The target is a bacterial DUF2203 family protein.

Target sequence: MAEYKTKRIFTYEEALEALPQVQKITTEAIQEISVLAAQIFALRDEDQKKRYEKQQAVIVNNWVQTLEQMGCEVKGLWLVDFDNGEGYYCWQYPESNLEYFHGYTEGFAGRSKLF

Starting binder sequence: SEFERLVRRAQPILNKAFRAALRRVRRAQADGDDADDPLEALGAQISIYAAWQANPAAFDDRILDFFERRVSRLEQ

Predicted starting complex, target first:
């Protein structure tokens, strides 16, 4: 069965405990993307630009897979949800805290502050 | 500000485009197919989004048209 795919329900405390690692993994991916973005900006060769853009896509795909293996869901670039059984605690880079929540059907745009 | 409103309007489009592009990459990988075209589509979106997120003030008033064209391309 699909044991390679992790599904997890987080308490708020568990999501808070996971958040520093989520932030670190995300910051590292953003840094890698930024290095490639500088190289793409300097290029005139369209084939080489596409190769670097593919490398950026691989970095992001790996970022998503890493977060999913931690039990998180990724709903957009640099946007990470923690399923709590009733909806999602919602974090987006570069937010320093876990302050938002939205229902399963409301999405990121419908999120509101917990506190 | 006008740019903040564009950012708020653009975010749902970018999230939708991101999920669509990622789904294509994963479908190709799951089927054992070549993922080069899906990876190129995802990479083009990431490159634009990264540039916009790093310096949104540098983008002109046509940023919404630019995003809408890119989202339309990614959904083809």
């Amino acid at each position: 069965m699909a044991e390679y795919k992790t599904k997890r329900i987080f308490t708020y405390e568990e999501a808070l405990e996971a958040l520093p690692q989520v932030q670190k993994i995300t910051t590292e991916a953003i840094q890698e993307i930024s290095v490639l973005a500088a190289q793409i900006f300097a290029l005139r060769d369209e084939d080489q630009k596409k190769r670097y853009e593919k490398q950026q896509a691989v970095i992001v795909n790996n970022w998503v897979q890493t977060l999913e293996q931690m039990g998180c869901e990724v709903k957009g670039l640099w946007l990470v949800d923690f399923d709590n059984g009733e909806g999602y605690y919602c974090w987006q880079y570069p937010e320093s805290n876990l302050e938002y929540f939205h229902g399963y059907t409301e999405g990121f745009a419908g999120r509101s502050k917990l506190f | 500000s006008e740019f903040e409103r564009l950012v708020r309007r653009a975010q749902p489009i970018l999230n939708k485009a991101f999920r669509a592009a990622l789904r294509r990459v994963r479908r190709a990988q799951a089927d054992g197919d070549d993922a080069d075209d899906p990876l190129e589509a995802l990479g083009a979106q990431i490159s634009i989004y990264a540039a916009w997120q790093a310096n949104p003030a540098a983008f002109d008033d046509r940023i919404l048209d630019f995003f809408e064209r890119r989202v339309s391309r990614l959904e083809q």

All structures and binding changes described here are computed predictions, not experimental observations.

## Variant 1: positions 18 and 42

F18→E/L42→E brings a large predicted loss. In the starting design, F18 on the binder's first helix covers a nonpolar patch formed by target V60, V64, V74, G76 and L77, while L42 on the second helix rests against target A57. The variant cannot be placed on the target with confidence. Burying carboxylates without positive partners is a likely cost, though the share of each replacement is unknown.

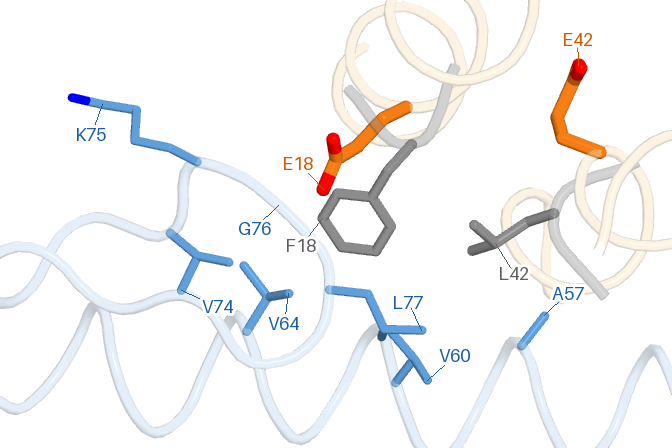
F18→E/L42→E laid onto the earlier pose near target A57, V60, V64 and L77, with old side chains gray, new ones orange and target residues blue. The close-ups each come from a single predicted structure, whose polar contacts are dashed; some don't hold up in repeat predictions, and the text doesn't count them.

## Variant 2: positions 11 and 19

Q11→L/R19→W is predicted to destabilize the complex. On the first helix, binder Q11 lies against target F108 and binder R19 against target K75. The new leucine only grazes target Q92, and the tryptophan only grazes target V74. Elsewhere, binder Y49 gains a hydrogen bond to the target L77 backbone, but contacts with target V58 and E53 disappear. Added hydrophobicity seems of little use when the side chains find no surface to cover.

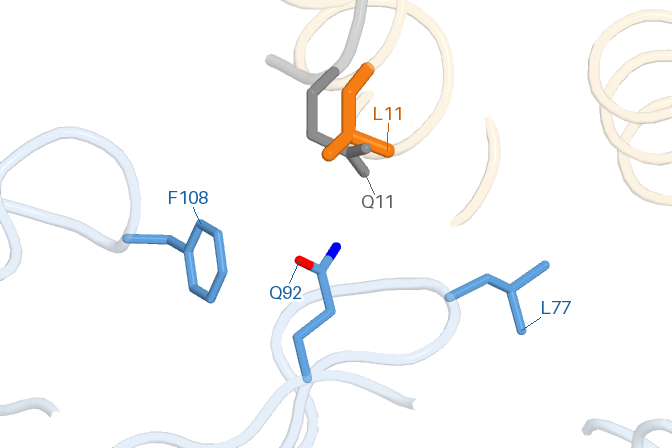
Q11→L with target L77, Q92 and F108.

## Variant 3: positions 40 and 46

The outcome of E40→Y/I46→L, both in the second helix, is a predicted loss. Tyrosine lies against target K50 and K54 but cannot keep the salt bridge that binder E40 makes with K54. Leucine retains the isoleucine's contacts with target Q56, A57 and V60, while exchanging target I33 for L77. The missing charge pair, the altered branching or both could be responsible.

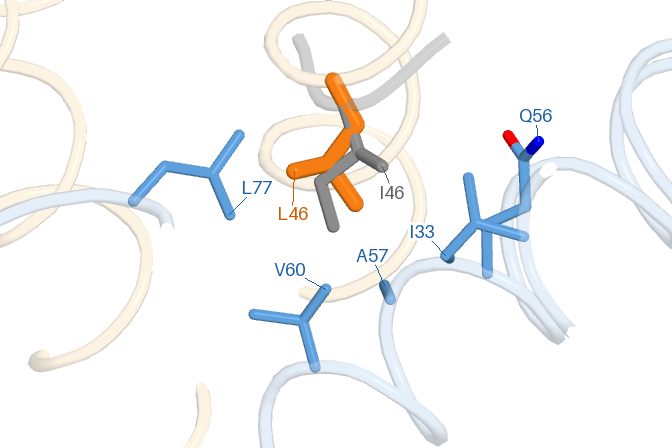
I46→L among target I33, Q56, A57, V60 and L77.

## Variant 4: positions 18 and 47

F18→H/S47→D is predicted to destabilize the complex severely. No reliable binding arrangement emerges, so only the old contacts offer an explanation. Histidine keeps a ring at binder position 18 but brings polar nitrogens to the patch around target V60 and L77. Binder S47 sits against target E53, where an aspartate would face a like charge. Either mismatch could matter.

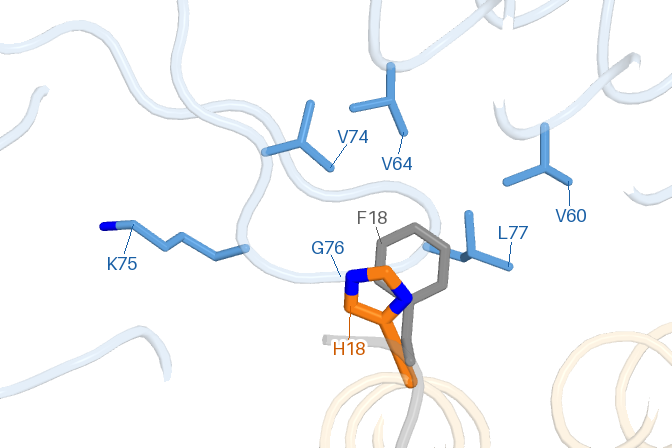
F18→H with target V60, V64, V74, G76 and L77.

## Variant 5: position 39

L39→P alone produces a large predicted loss. Binder L39, early in the second helix, spans target K54, A57 and V58, whereas proline makes no lasting contact. Binder D36 also loses its salt bridge to target K54, and binder S47 leaves target E53, although binder E40 reaches target K50. Proline lacks a backbone amide hydrogen, so it may distort this stretch of helix as well as removing the leucine's surface.

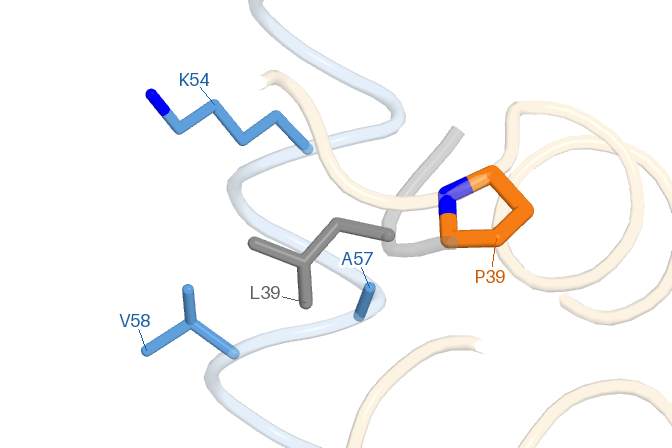
L39→P beside target K54, A57 and V58.

## Variant 6: position 39 again

With L39→V there is a predicted loss, milder than with proline. Valine still touches target K54 but no longer reaches A57 or V58. Since the side chain remains nonpolar, the result suggests that this site needs leucine's length too. Valine's lower preference for helices may add to the cost.

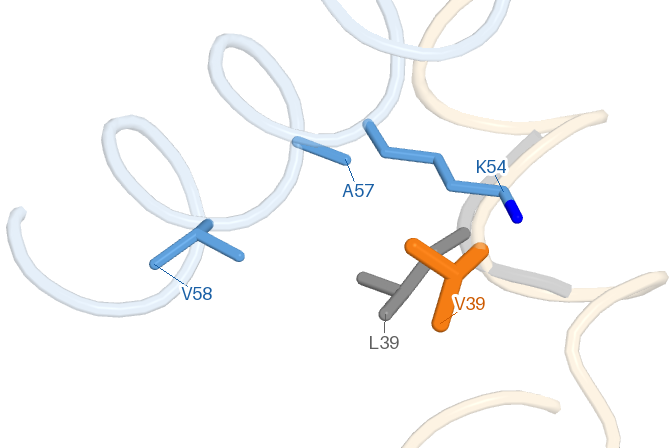
L39→V with target K54, A57 and V58.

## Variant 7: positions 4 and 11

E4→A/Q11→R yields a predicted gain and becomes the incumbent. Binder position 4 stays clear of the target with either residue. At position 11, arginine keeps the glutamine's contact with target F108, extends to target L79, and forms hydrogen bonds with target Q92 and the L77 backbone. A long chain ending in hydrogen-bond donors suits such a mixed surface. That makes arginine a plausible contributor, but alanine could also help by favoring the first helix, and the two are not tested apart.

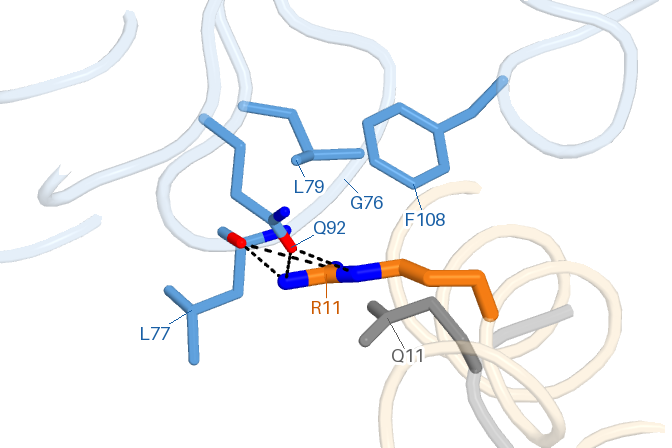
Q11→R with target L77, L79, Q92 and F108.

## Variant 8: positions 25 and 46

For V25→I/I46→Y, the predicted loss is large. Binder position 25, in the first helix, only brushes target N61 before and after. Tyrosine at 46 keeps target I33 and Q56 but gives up A57 and V60 for L77 and W78. Binder F18 and L42 pick up contacts with target V64 and V60, respectively, without rescuing the variant. The ring may be too bulky for the isoleucine's seat on the target helix, though a cost from V25→I cannot be excluded.

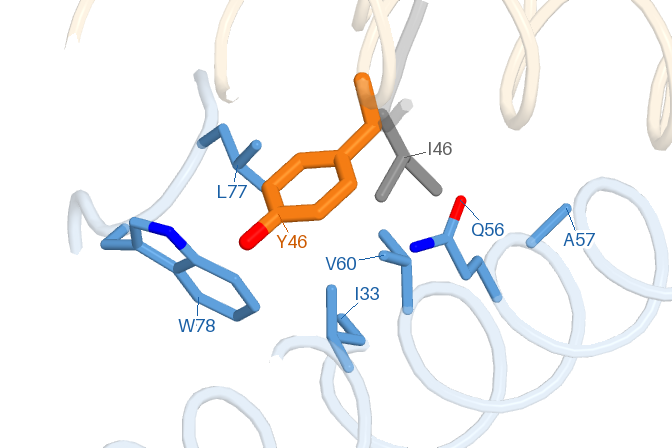
I46→Y among target I33, A57, V60, L77 and W78.

## Variant 9: positions 19 and 46

R19→Q/I46→M is predicted to destabilize the complex. In the incumbent, binder R19 lies along target K75 and hydrogen-bonds to its backbone. Glutamine bonds to the backbone of both target V74 and K75 but loses the close packing. Methionine keeps target I33 and V60 while leaving Q56 and A57 for L77, and binder R26 loses a hydrogen bond to target N61. Like leucine and tyrosine, methionine shifts toward the target's L77 loop, hinting that isoleucine's compact, branched shape fits the helix face better.

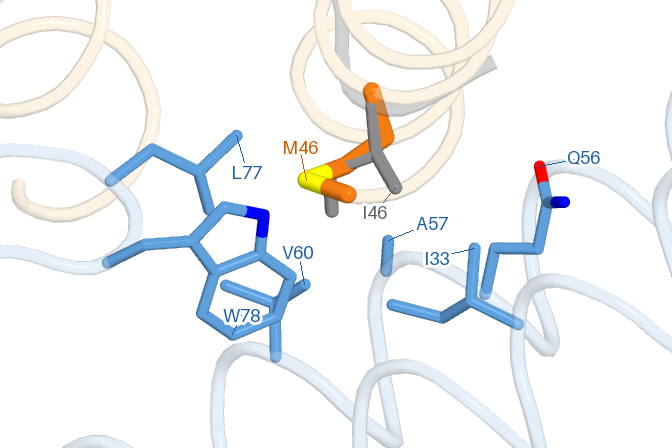
I46→M with target I33, Q56, A57, V60 and L77.

## Variant 10: position 50

A50→L is predicted to stabilize the complex and is carried forward in the new incumbent. Alanine, on the binder's second helix, hardly reaches target I33 and A37. Leucine settles against target I33 and L77, probably filling nonpolar space that a methyl group leaves open. Binder E40 also gains a salt bridge with target K50. Meanwhile, binder R11 loses its contact with target L79 and its hydrogen bonds to Q92 and the L77 backbone, so those appear dispensable here.

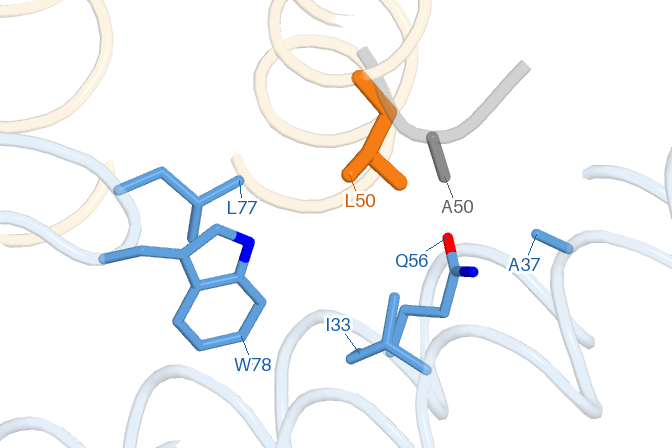
A50→L with target I33, A37 and L77.

## Variant 11: positions 15 and 62

N15→D/R62→E leaves predicted binding about the same, and the incumbent stays. At position 15 in the binder's first helix, aspartate rests against target G76 just as the similarly shaped asparagine does. Position 62, in the third helix, is away from the interface with either charge. The unchanged contacts fit the neutral result.

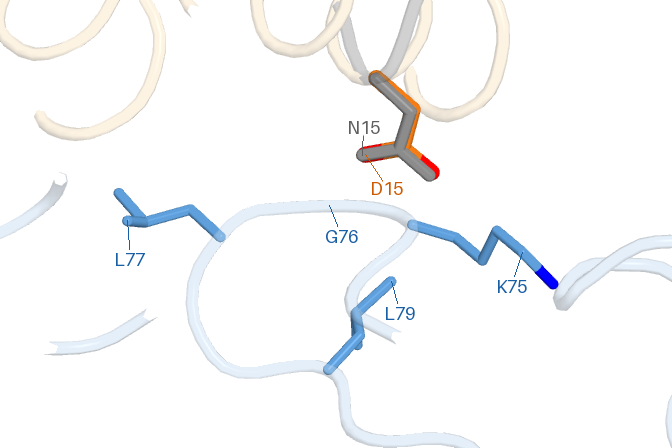
N15→D near target K75, G76 and L77.

## Variant 12: positions 18 and 25

Little predicted change follows from F18→L/V25→T, which is not kept. The incumbent's F18 touches target V60 and G76, while leucine touches G76 and L77. Threonine, like valine, only skims target N61. Binder N15 leaves target G76 for a hydrogen bond to the K75 backbone, and binder Q53 bonds to the target L77 backbone, but binder R26 comes near the like charge of target K5. Position 18 appears able to do without an aromatic ring if it stays nonpolar.

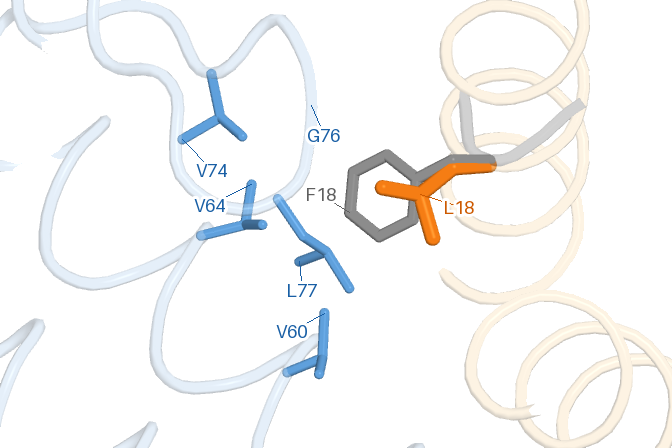
F18→L with target V60, G76 and L77.

## Variant 13: positions 40 and 42

E40→Y/L42→E incurs a large predicted loss. The binder adopts a different pose. Binder E40 had lain against target K50 and K54, forming a salt bridge with K50; the tyrosine instead sits on target A57, V60 and N61. Glutamate at 42 abandons the leucine's contact with target A57 and finds no steady partner. Removing a charge from beside the lysines while adding one at a nonpolar site plausibly undermines the original placement.

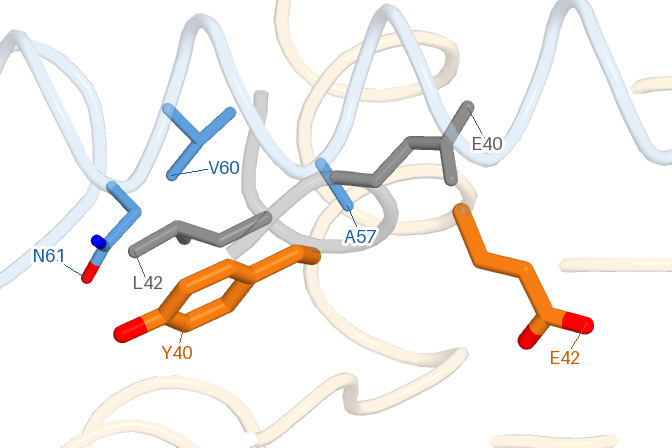
E40→Y/L42→E near target A57, V60 and N61, with the old binder laid onto the new pose.

## Variant 14: positions 39 and 51

A predicted loss accompanies L39→E/A51→E. Glutamate at 39 makes only glancing contact with target K54, A57 and V58, all of which leucine covers. The salt bridge to target K54 passes from binder D36 to D37, and binder position 51 remains off the interface. Although A51→E may contribute, the result agrees with the proline and valine variants: position 39 seems to need a full-length nonpolar side chain, even beside a lysine.

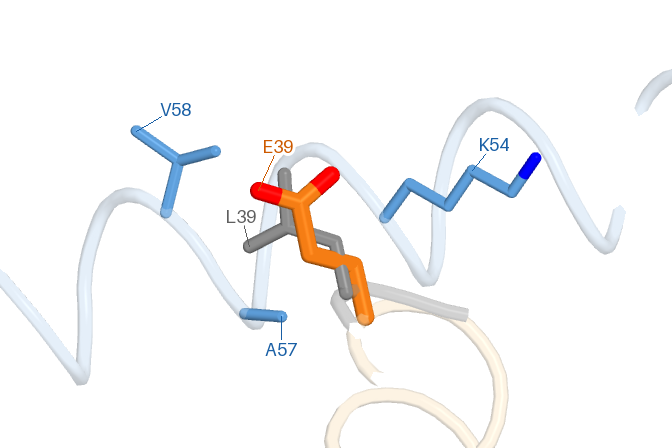
L39→E with target K54, A57 and V58.

## Variant 15: positions 18 and 46

F18→Y/I46→M is predicted to destabilize the complex greatly. The model finds no dependable placement for the variant. In the incumbent, F18 meets target V60 and G76, and I46 meets target Q56, A57 and V60, so both replacements disturb the area around V60. Tyrosine's hydroxyl may lack room or a partner there. Methionine at 46 has also appeared in an earlier predicted loss, so the blame cannot be assigned to either alone.

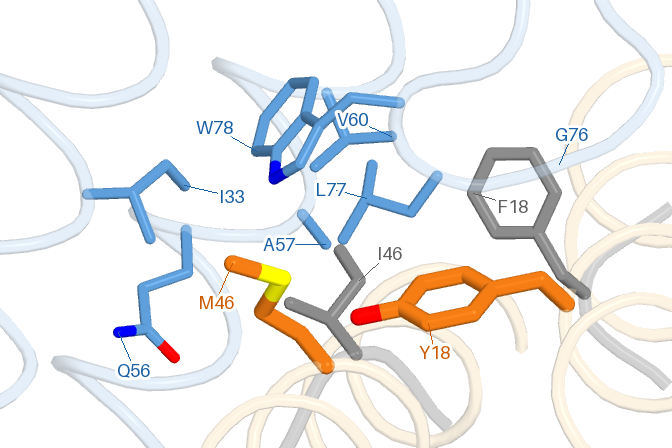
I46→M/F18→Y with target Q56, A57, V60, G76 and L77.

## Variant 16: positions 15 and 49

N15→D/Y49→T gives a predicted gain, and both replacements enter the incumbent. Aspartate keeps the asparagine's contact with target G76. Threonine, in the binder's second helix, keeps the tyrosine's contact with target L77. The contacts therefore do not explain the gain. The neutral result of N15→D alongside R62→E hints that the smaller side chain at 49 matters, but neither replacement is tested alone.

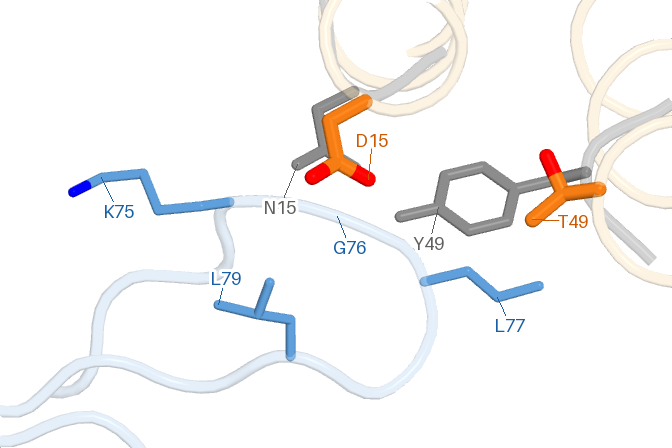
N15→D/Y49→T near target K75, G76, L77 and L79.

## Variant 17: position 53

Q53→W has essentially no predicted effect on binding and is not adopted. Glutamine, on the binder's second helix, only brushes target L77 and W78, whereas tryptophan presses against both. Binder R11 regains its hydrogen bond to the target L77 backbone, and binder S47 rests against target E53. However, binder T49 and L50 both lose touch with target L77. The large ring seems to take over a surface its neighbors already cover.

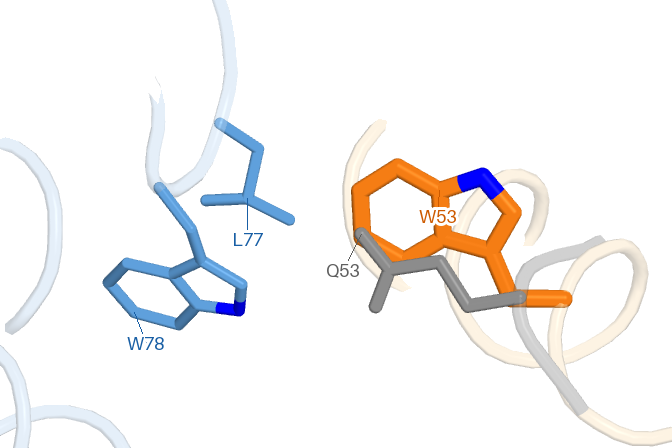
Q53→W with target L77 and W78.

## The resulting design

The best design overall is variant 16, which carries E4→A/Q11→R/N15→D/Y49→T/A50→L. It shows a large predicted gain over the start, with a confidently modelled interface.

Final binder sequence: SEFARLVRRARPILDKAFRAALRRVRRAQADGDDADDPLEALGAQISITLAWQANPAAFDDRILDFFERRVSRLEQ

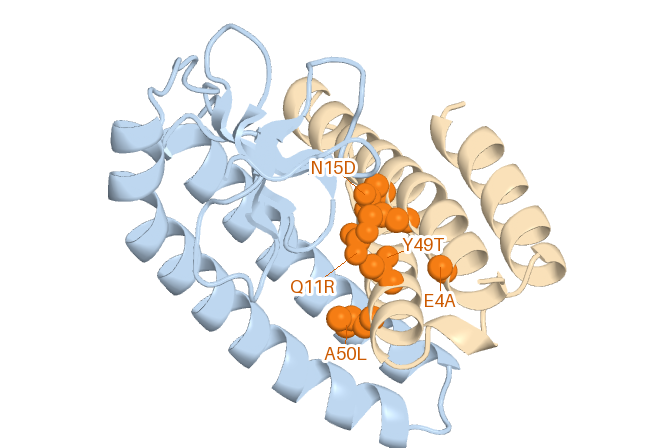
The whole final complex, with the target pale blue, the binder pale orange and side chains that differ from the start as orange spheres.

## What the predictions favor

The predictions favor a nonpolar core laid across the target's A57–V64 helix face and its G76–L77 segment. On the binder's first helix, that means phenylalanine or possibly leucine at 18, with L22 against target N61 and V64. On the second, it means leucine at 39 for target K54, A57 and V58, leucine at 42 for A57, isoleucine at 46 for Q56, A57 and V60, and leucine at 50 for I33 and L77. The evidence is cleanest at 39 and 50, where single replacements isolate the effect.

Around this core, the favored design uses polar side chains. Binder D36 and E40 pair with target K54, binder R26 with target E68 and N61, and binder S47 with target E53. Binder R19 bonds to the target K75 backbone, and binder R11 lies against target F108. The modestly sized D15 and T49 suffice beside target G76 and L77.

The predictions argue against proline or valine at binder position 39. With less certainty, because these replacements come in pairs, they also disfavor acidic residues at 18, 39, 42 or 47, polar rings at 18, tyrosine at 40, and departures from R19 or I46. Extra bulk is expected to pay where it covers open nonpolar surface, as at 50, but not where it displaces neighboring contacts, as at 53.